Designing an antibody Fv against FdhD

The starting design was an antibody Fv directed at FdhD, the formate dehydrogenase accessory sulfurtransferase of Pseudomonadota.

Target sequence: MTHTTPDFLAEEVPVALVYNGISHVVMMASPKDLELFAIGFSLSEGIIEHPQEIYGMDVVKACNGLEVQIELSSRRFMGL

Starting design: VH: EVQLVQSGAELKKPGESLKISCKASGYSFTNITIVWVRQMPGEGLEWMGSINLRDSFTRYSLSFEGRVTFSVDKSTTTAYLQWSSLKVSDSAIYYCARRTPPKSGKEIFDPWGQGTLVTVSS VL: DIVMTQSPSSLSASVGDRVTITCRASQSVYDRLNWYQQKPGKAPKVLIYAASNLQSGIPSRFSGSGSGSHFTLTISSLQPEDFATYYCQERYPLFTYTFGQGTKVEIK

All structures and outcomes here were predicted by computation, and none was tested in the laboratory. Numbering runs sequentially along each chain. Binder residues are marked VH or VL, and unmarked residues belong to the target.

The Fv lay across the target strands Y55–K61 and E67–E71. In CDR-H3, VH P102 rested on G56 and made a main-chain hydrogen bond with M57, while VH R99 formed a salt bridge with E71. D58 paired with VL R32 and VL R91 and hydrogen-bonded to the backbone of VH G105. On one side, CDR-H1 and CDR-H2 gathered around Y55, and VH F57 reached helical S74 and F77. On the other, the VL loops covered V60–A62, E67, Q69 and N20.

Trial 1. Together, VH S104N and VL T96V greatly increased the predicted affinity. The serine had only grazed E35 and M57, whereas the asparagine hydrogen-bonded to D58 through its backbone. VL 96 had no lasting contact in either form, but nearby VL P93 and VL L94 settled against G21, N20 and E71, and VL R91 lost its salt bridge. Neither mutation could be credited alone, and both were carried forward.

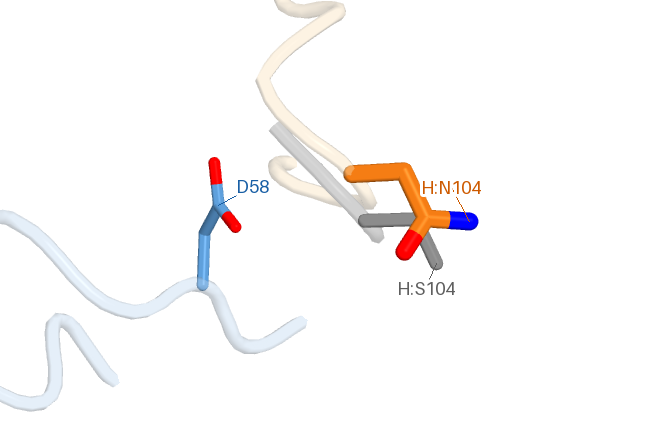
VH S104N beside target D58, with the old side chain gray, the new one orange and the target blue. Each close-up shows one of several predicted models, with close polar atoms joined by dashes; the text follows the consensus of the predictions, so the two can differ.

Trial 2. Carrying VH D55P, VH F57E, VL R32L and VL F95S, the binder formed a far weaker predicted interaction than the best design so far. No reliable pose emerged. The mutations removed hydrogen-bonding groups at Y55 and S74, a charge partner for D58, and aromatic rings against F77 and N20, any of which could have mattered. They were discarded.

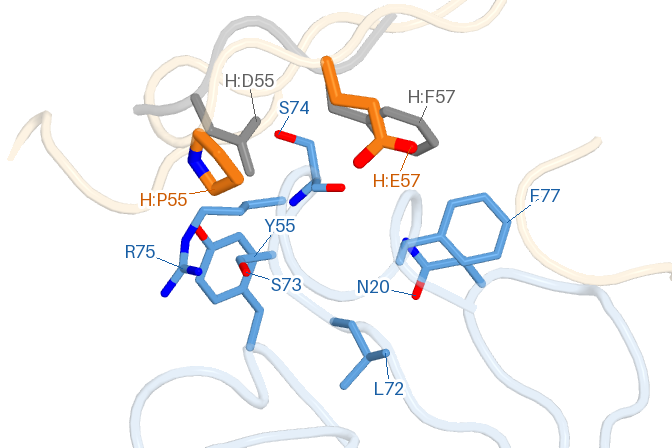
VH D55P and VH F57E, laid onto the earlier pose near target Y55, S74 and F77.

Trial 3. The variant with VH N104R and VL P93K roughly kept the modelled binding strength of the best design so far. The arginine retained the backbone hydrogen bond to D58, which needs no particular side chain, and the lysine lay against G21 as the proline had. VL Y30 gained contact with C63, while VL R32 lost its salt bridge. The pair was not adopted.

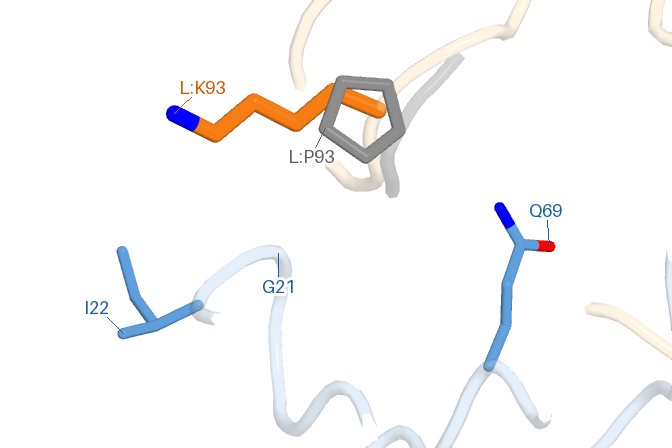
VL P93K with target G21, I22 and Q69.

Trial 4. The binder bearing VL R91N was predicted to engage the target more tightly than the best design so far. Neither the arginine, by now unpaired from D58, nor the asparagine made a stable target contact, but the backbone of VL L94 gained a hydrogen bond to Q69. Removing a long, charged side chain may have let CDR-L3 settle. The mutation was kept.

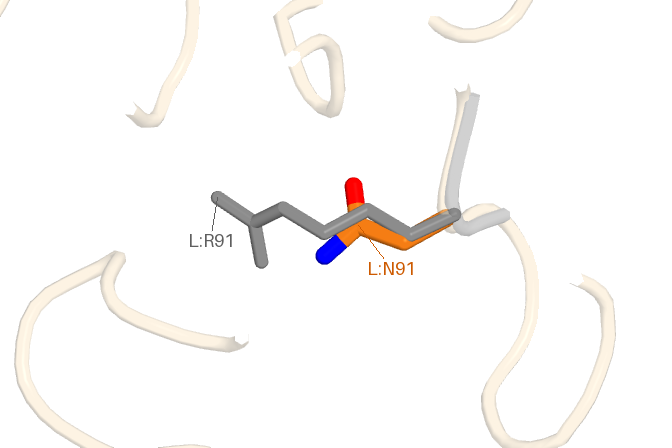
VL R91N, with no target residue close enough to be drawn.

Trial 5. For the variant with VH R54G, VH F57M, VL Y92R and VL P93V, expected binding was about on par with the best design so far. The methionine touched S74 and M78 in place of S74 and F77, and the valine still met G21. VL 92 traded its hold on E67 for a backbone hydrogen bond to Q69. VH R54 had only brushed Y55, although neighbouring VH D55 now lost hydrogen bonds to Y55 and the S74 backbone. The set was not kept.

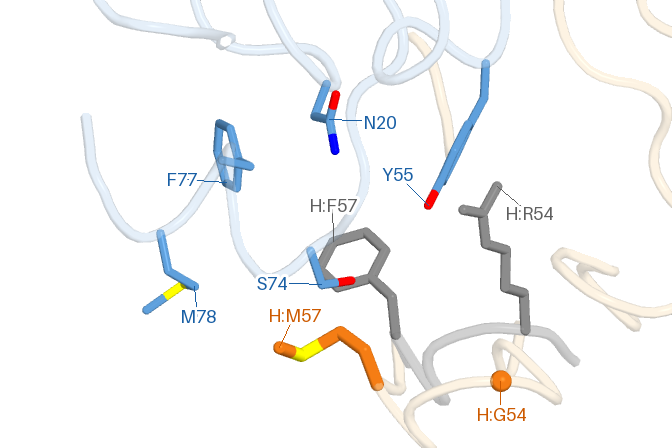
VH F57M and VH R54G with target Y55, S74, F77 and M78.

Trial 6. With VH N104R and VH E107R, the variant was computed to bind more weakly than the best design so far. VH R107 formed a salt bridge with D58 and touched Q69, where the glutamate had made no lasting contact. However, VH 104 lost its hydrogen bond to D58, and CDR-L3 lost contacts at G21 and N20. These losses may have outweighed the new charge pair, and the variant was set aside.

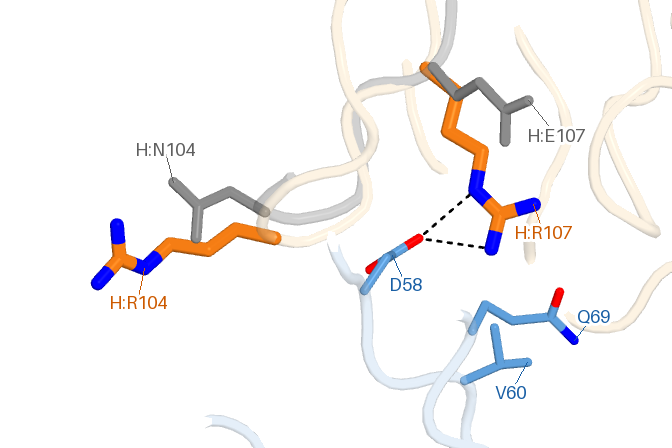
VH E107R and VH N104R with target D58, V60 and Q69.

Trial 7. Introducing VH N104S and VL N91A left the predicted affinity about unchanged. Serine made the same backbone hydrogen bond to D58 as asparagine, and VL 91 stayed off the target. This suggested that the gain in trial 4 came from removing arginine more than from adding asparagine. Both asparagines stayed.

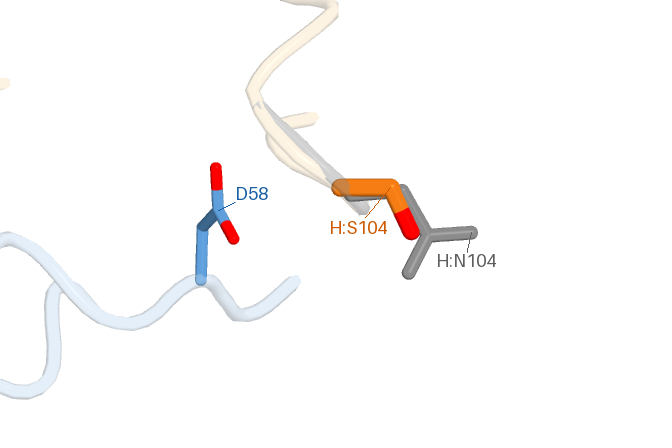
VH N104S beside target D58.

Trial 8. Carrying VH E107R alone, the binder formed a predicted interaction that roughly matched that of the best design so far. The arginine again reached D58 and Q69, but VH N104 lost its bond to D58, so one partner apparently replaced another. By comparison, VH N104R seemed to have tipped the balance in trial 6. The mutation was not taken forward.

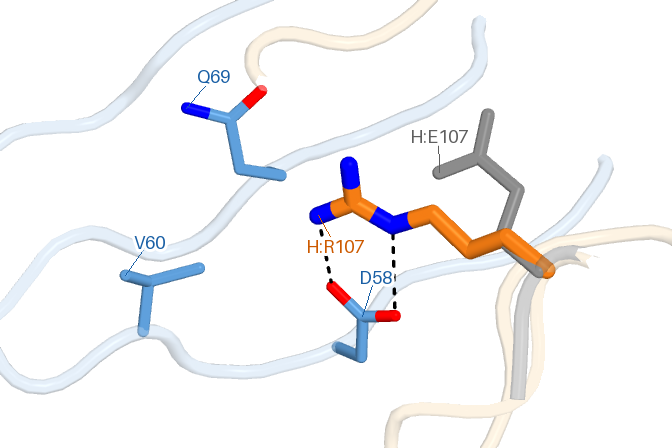
VH E107R with target D58, V60 and Q69.

Trial 9. The variant with VH N52L, VH K103F, VL P93Y and VL F95Q lost much of its modelled binding strength. It could not be placed reliably and was dropped. The original VH residues had only skimmed the target, but VL P93 had met G21, and VL F95 had covered N20 and E71. Losing that ring or adding bulk elsewhere were both plausible causes.

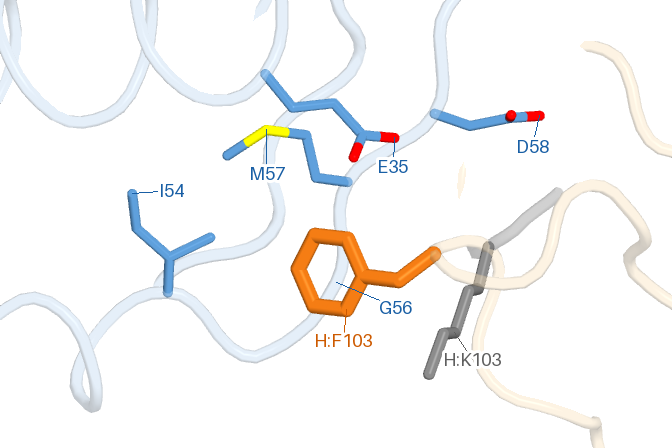
VH K103F with target E35, M57 and D58.

Trial 10. The binder bearing VH P102V and VH K103M was predicted to engage far less tightly than the best design so far. It had no dependable pose and was rejected. The proline had fitted against G56, M57 and E71 and hydrogen-bonded to the M57 backbone, while the lysine had hardly touched the target. That made the proline the likelier loss, though this trial did not isolate it.

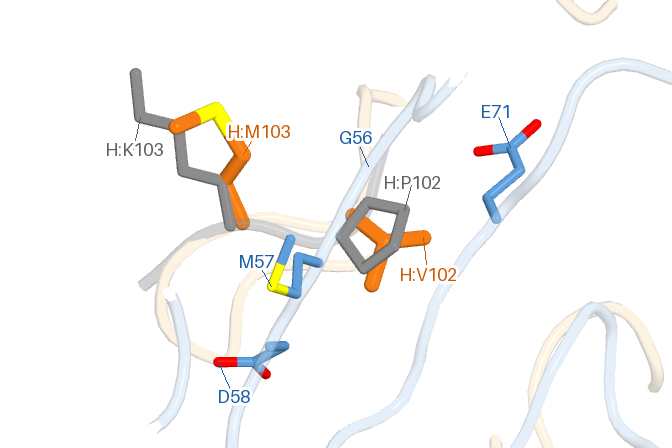
VH P102V and VH K103M with target G56, M57, D58 and E71.

Trial 11. For the variant with VH F57W, VH P102D, VH K106R and VL Y92I, expected binding was far weaker than for the best design so far. No clear pose was found. Aspartate in place of the proline could have been repelled by D58 and E71, tryptophan might have crowded the helix, and isoleucine could not supply the tyrosine's hydrogen bond to E67. VH K106 had only grazed D58. None of these was kept.

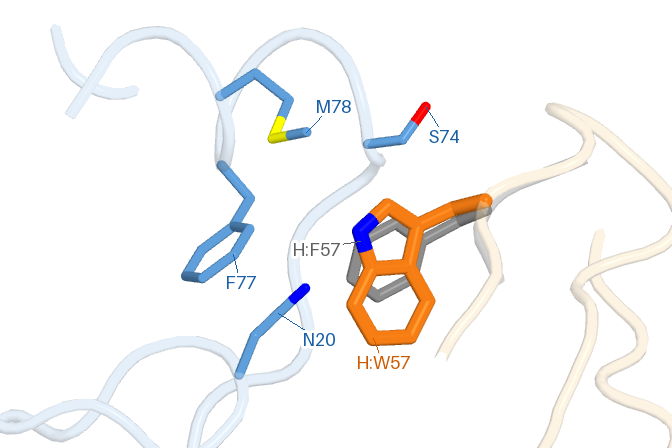
VH F57W, laid onto the earlier pose near target N20, S74, F77 and M78.

Trial 12. With VH F57L and VH P102F, the variant was computed to bind far more weakly than the best design so far. The new phenylalanine kept the main-chain bond to M57 and lay along Y55–M57, but the Fv sat differently. The leucine had left S74 and F77 and only brushed V59. The main-chain bond was apparently not enough by itself, and the pair was discarded.

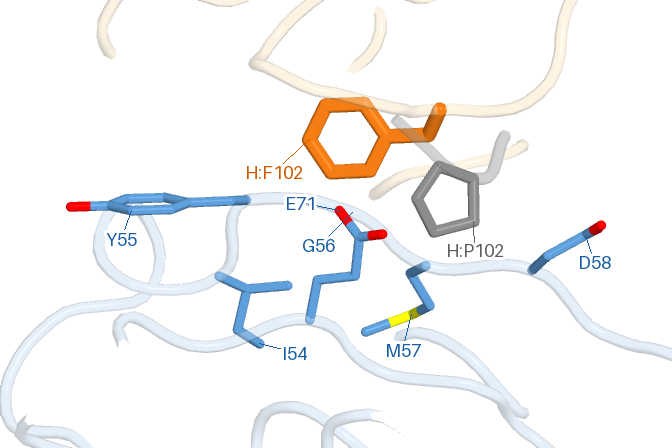
VH P102F with target Y55, G56, M57 and E71.

Trial 13. Combining VH N31T, VH N104S, VH E107R and VL P93G greatly decreased the predicted affinity. The replaced residues had supplied contacts to Y55, D58 and G21, and no trustworthy pose remained to explain the loss. The serine and arginine had each been tolerated before, which left the threonine, a loop loosened by glycine, or the combination as suspects. The set was dropped.

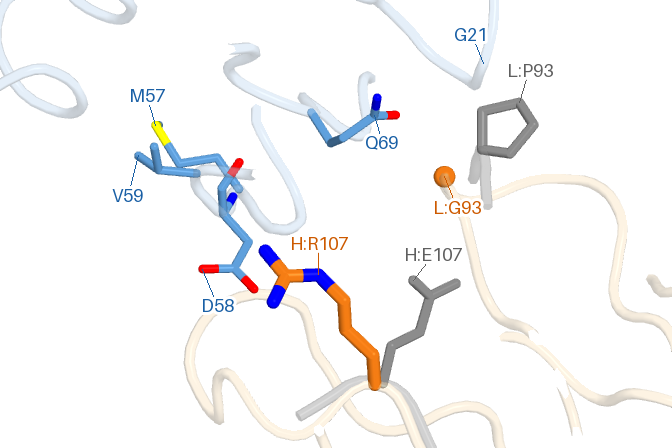
VL P93G and VH E107R, laid onto the earlier pose near target G21, D58 and Q69.

Trial 14. Carrying VH F57W, VH R99E, VL Y92L and VL P93T, the binder formed a far weaker predicted interaction than the best design so far. Its placement was uncertain. Reversing the charge at VH 99 probably turned attraction to E71 into repulsion, but the residues facing F77, E67 and G21 changed too. The variant was rejected.

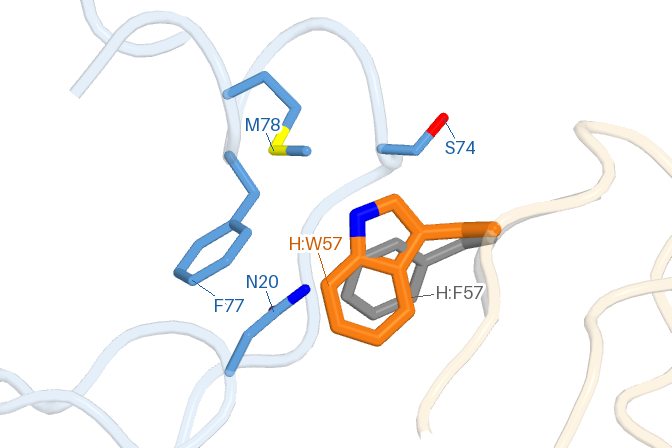
VH F57W, laid onto the earlier pose beside target N20, S74, F77 and M78.

Trial 15. The variant with VH N31P, VH N104R, VH E107R and VL P93K gained modelled binding strength over the best design so far. VH P31 lay against Y55 as the asparagine had, and VH R107 paired with D58 and now hydrogen-bonded to Q69. VH R104 and VL K93 made only glancing contact. Elsewhere, VH T33 gained a hydrogen bond to E71, and VL Y92 let go of E67. The same arginines had fared worse in trial 6, so VH N31P, VL P93K or both made the difference, perhaps by adjusting loop shape. All four were carried forward.

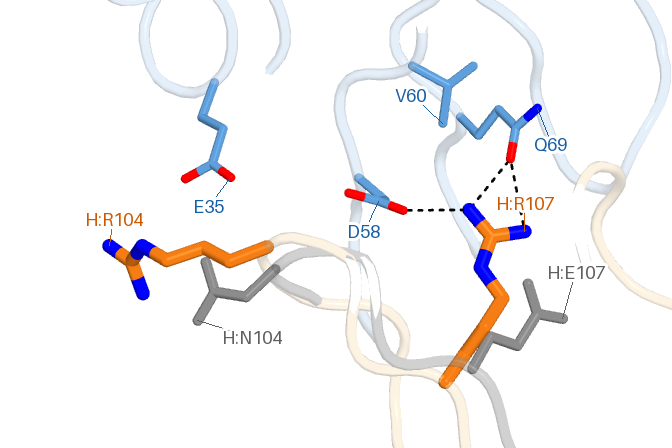
VH N104R and VH E107R with target E35, D58, V60 and Q69.

Trial 16. The binder bearing VH G105H and VL L94W was predicted to engage far less tightly than the best design so far. The glycine's backbone had bonded to D58, and the leucine had nestled against Q69 and E71. Larger side chains may not have fitted, though there was no reliable pose to show it. Neither was kept.

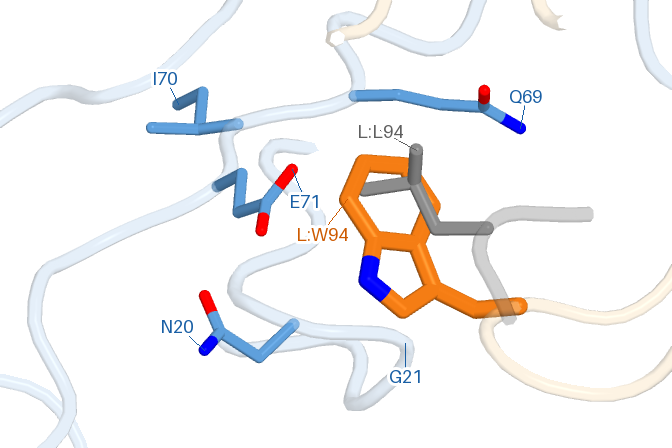
VL L94W with target N20, Q69 and E71.

Trial 17. For the VH P102R variant, expected binding was far weaker than for the best design so far. The arginine still touched G56 but lost the main-chain bond to M57. Every variant lacking this proline had fared much worse, even one that kept the bond, suggesting that its compact, rigid ring shaped CDR-H3 to fit the strand. The proline stayed.

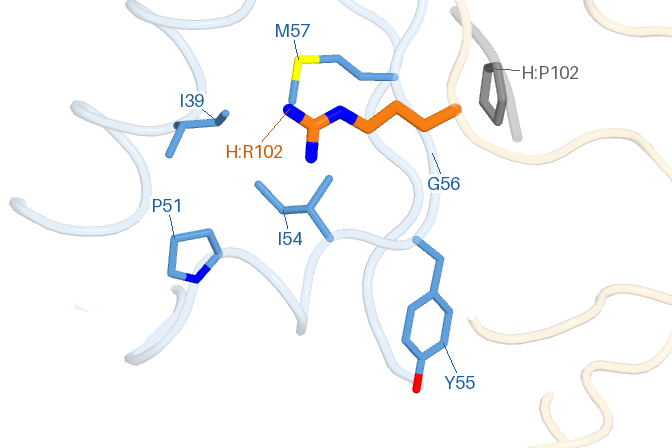
VH P102R, with the old binder laid onto the new pose near target Y55, G56 and M57.

The best design overall came from trial 15 and was predicted to bind far better than the start, with a confidently modelled interface. It carried VH N31P, VH S104R, VH E107R, VL R91N, VL P93K and VL T96V.

Final design: VH: EVQLVQSGAELKKPGESLKISCKASGYSFTPITIVWVRQMPGEGLEWMGSINLRDSFTRYSLSFEGRVTFSVDKSTTTAYLQWSSLKVSDSAIYYCARRTPPKRGKRIFDPWGQGTLVTVSS VL: DIVMTQSPSSLSASVGDRVTITCRASQSVYDRLNWYQQKPGKAPKVLIYAASNLQSGIPSRFSGSGSGSHFTLTISSLQPEDFATYYCQENYKLFVYTFGQGTKVEIK

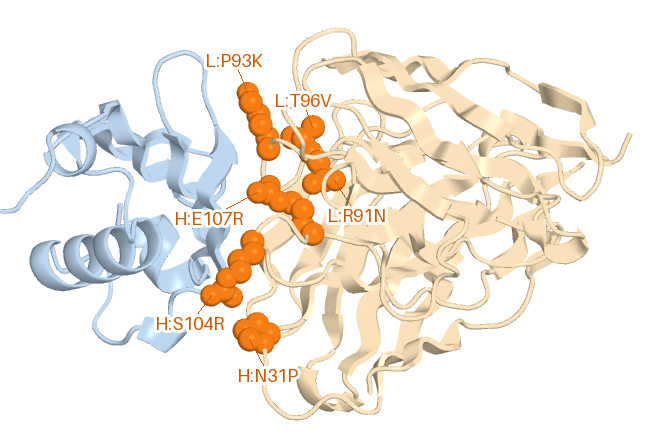
The final complex, with the target pale blue, the binder pale orange and the side chains that differ from the start as orange spheres.

The predictions favored a binder that met the target's strand backbone to backbone at M57, with proline at VH 102 as the clearest preference. They also favored positive partners for the acidic residues: VH R99 for E71, and VL R32 and VH R107 for D58, although VH R107 brought no gain alone. Around this core, the best design kept glycine at VH 105, leucine at VL 94, and phenylalanines at VL 95 and VH 57, where methionine also seemed acceptable. Support for these surrounding positions came only from combined mutations.

VH 104 and VL 93 accepted several side chains depending on context, and VL 91 did better with a small neutral residue than with arginine. The predictions argued most firmly against replacing VH P102, and more tentatively against placing acids near D58 or E71, stripping the hydrophobic contacts, or adding bulk at VH 57, VH 105 and VL 94.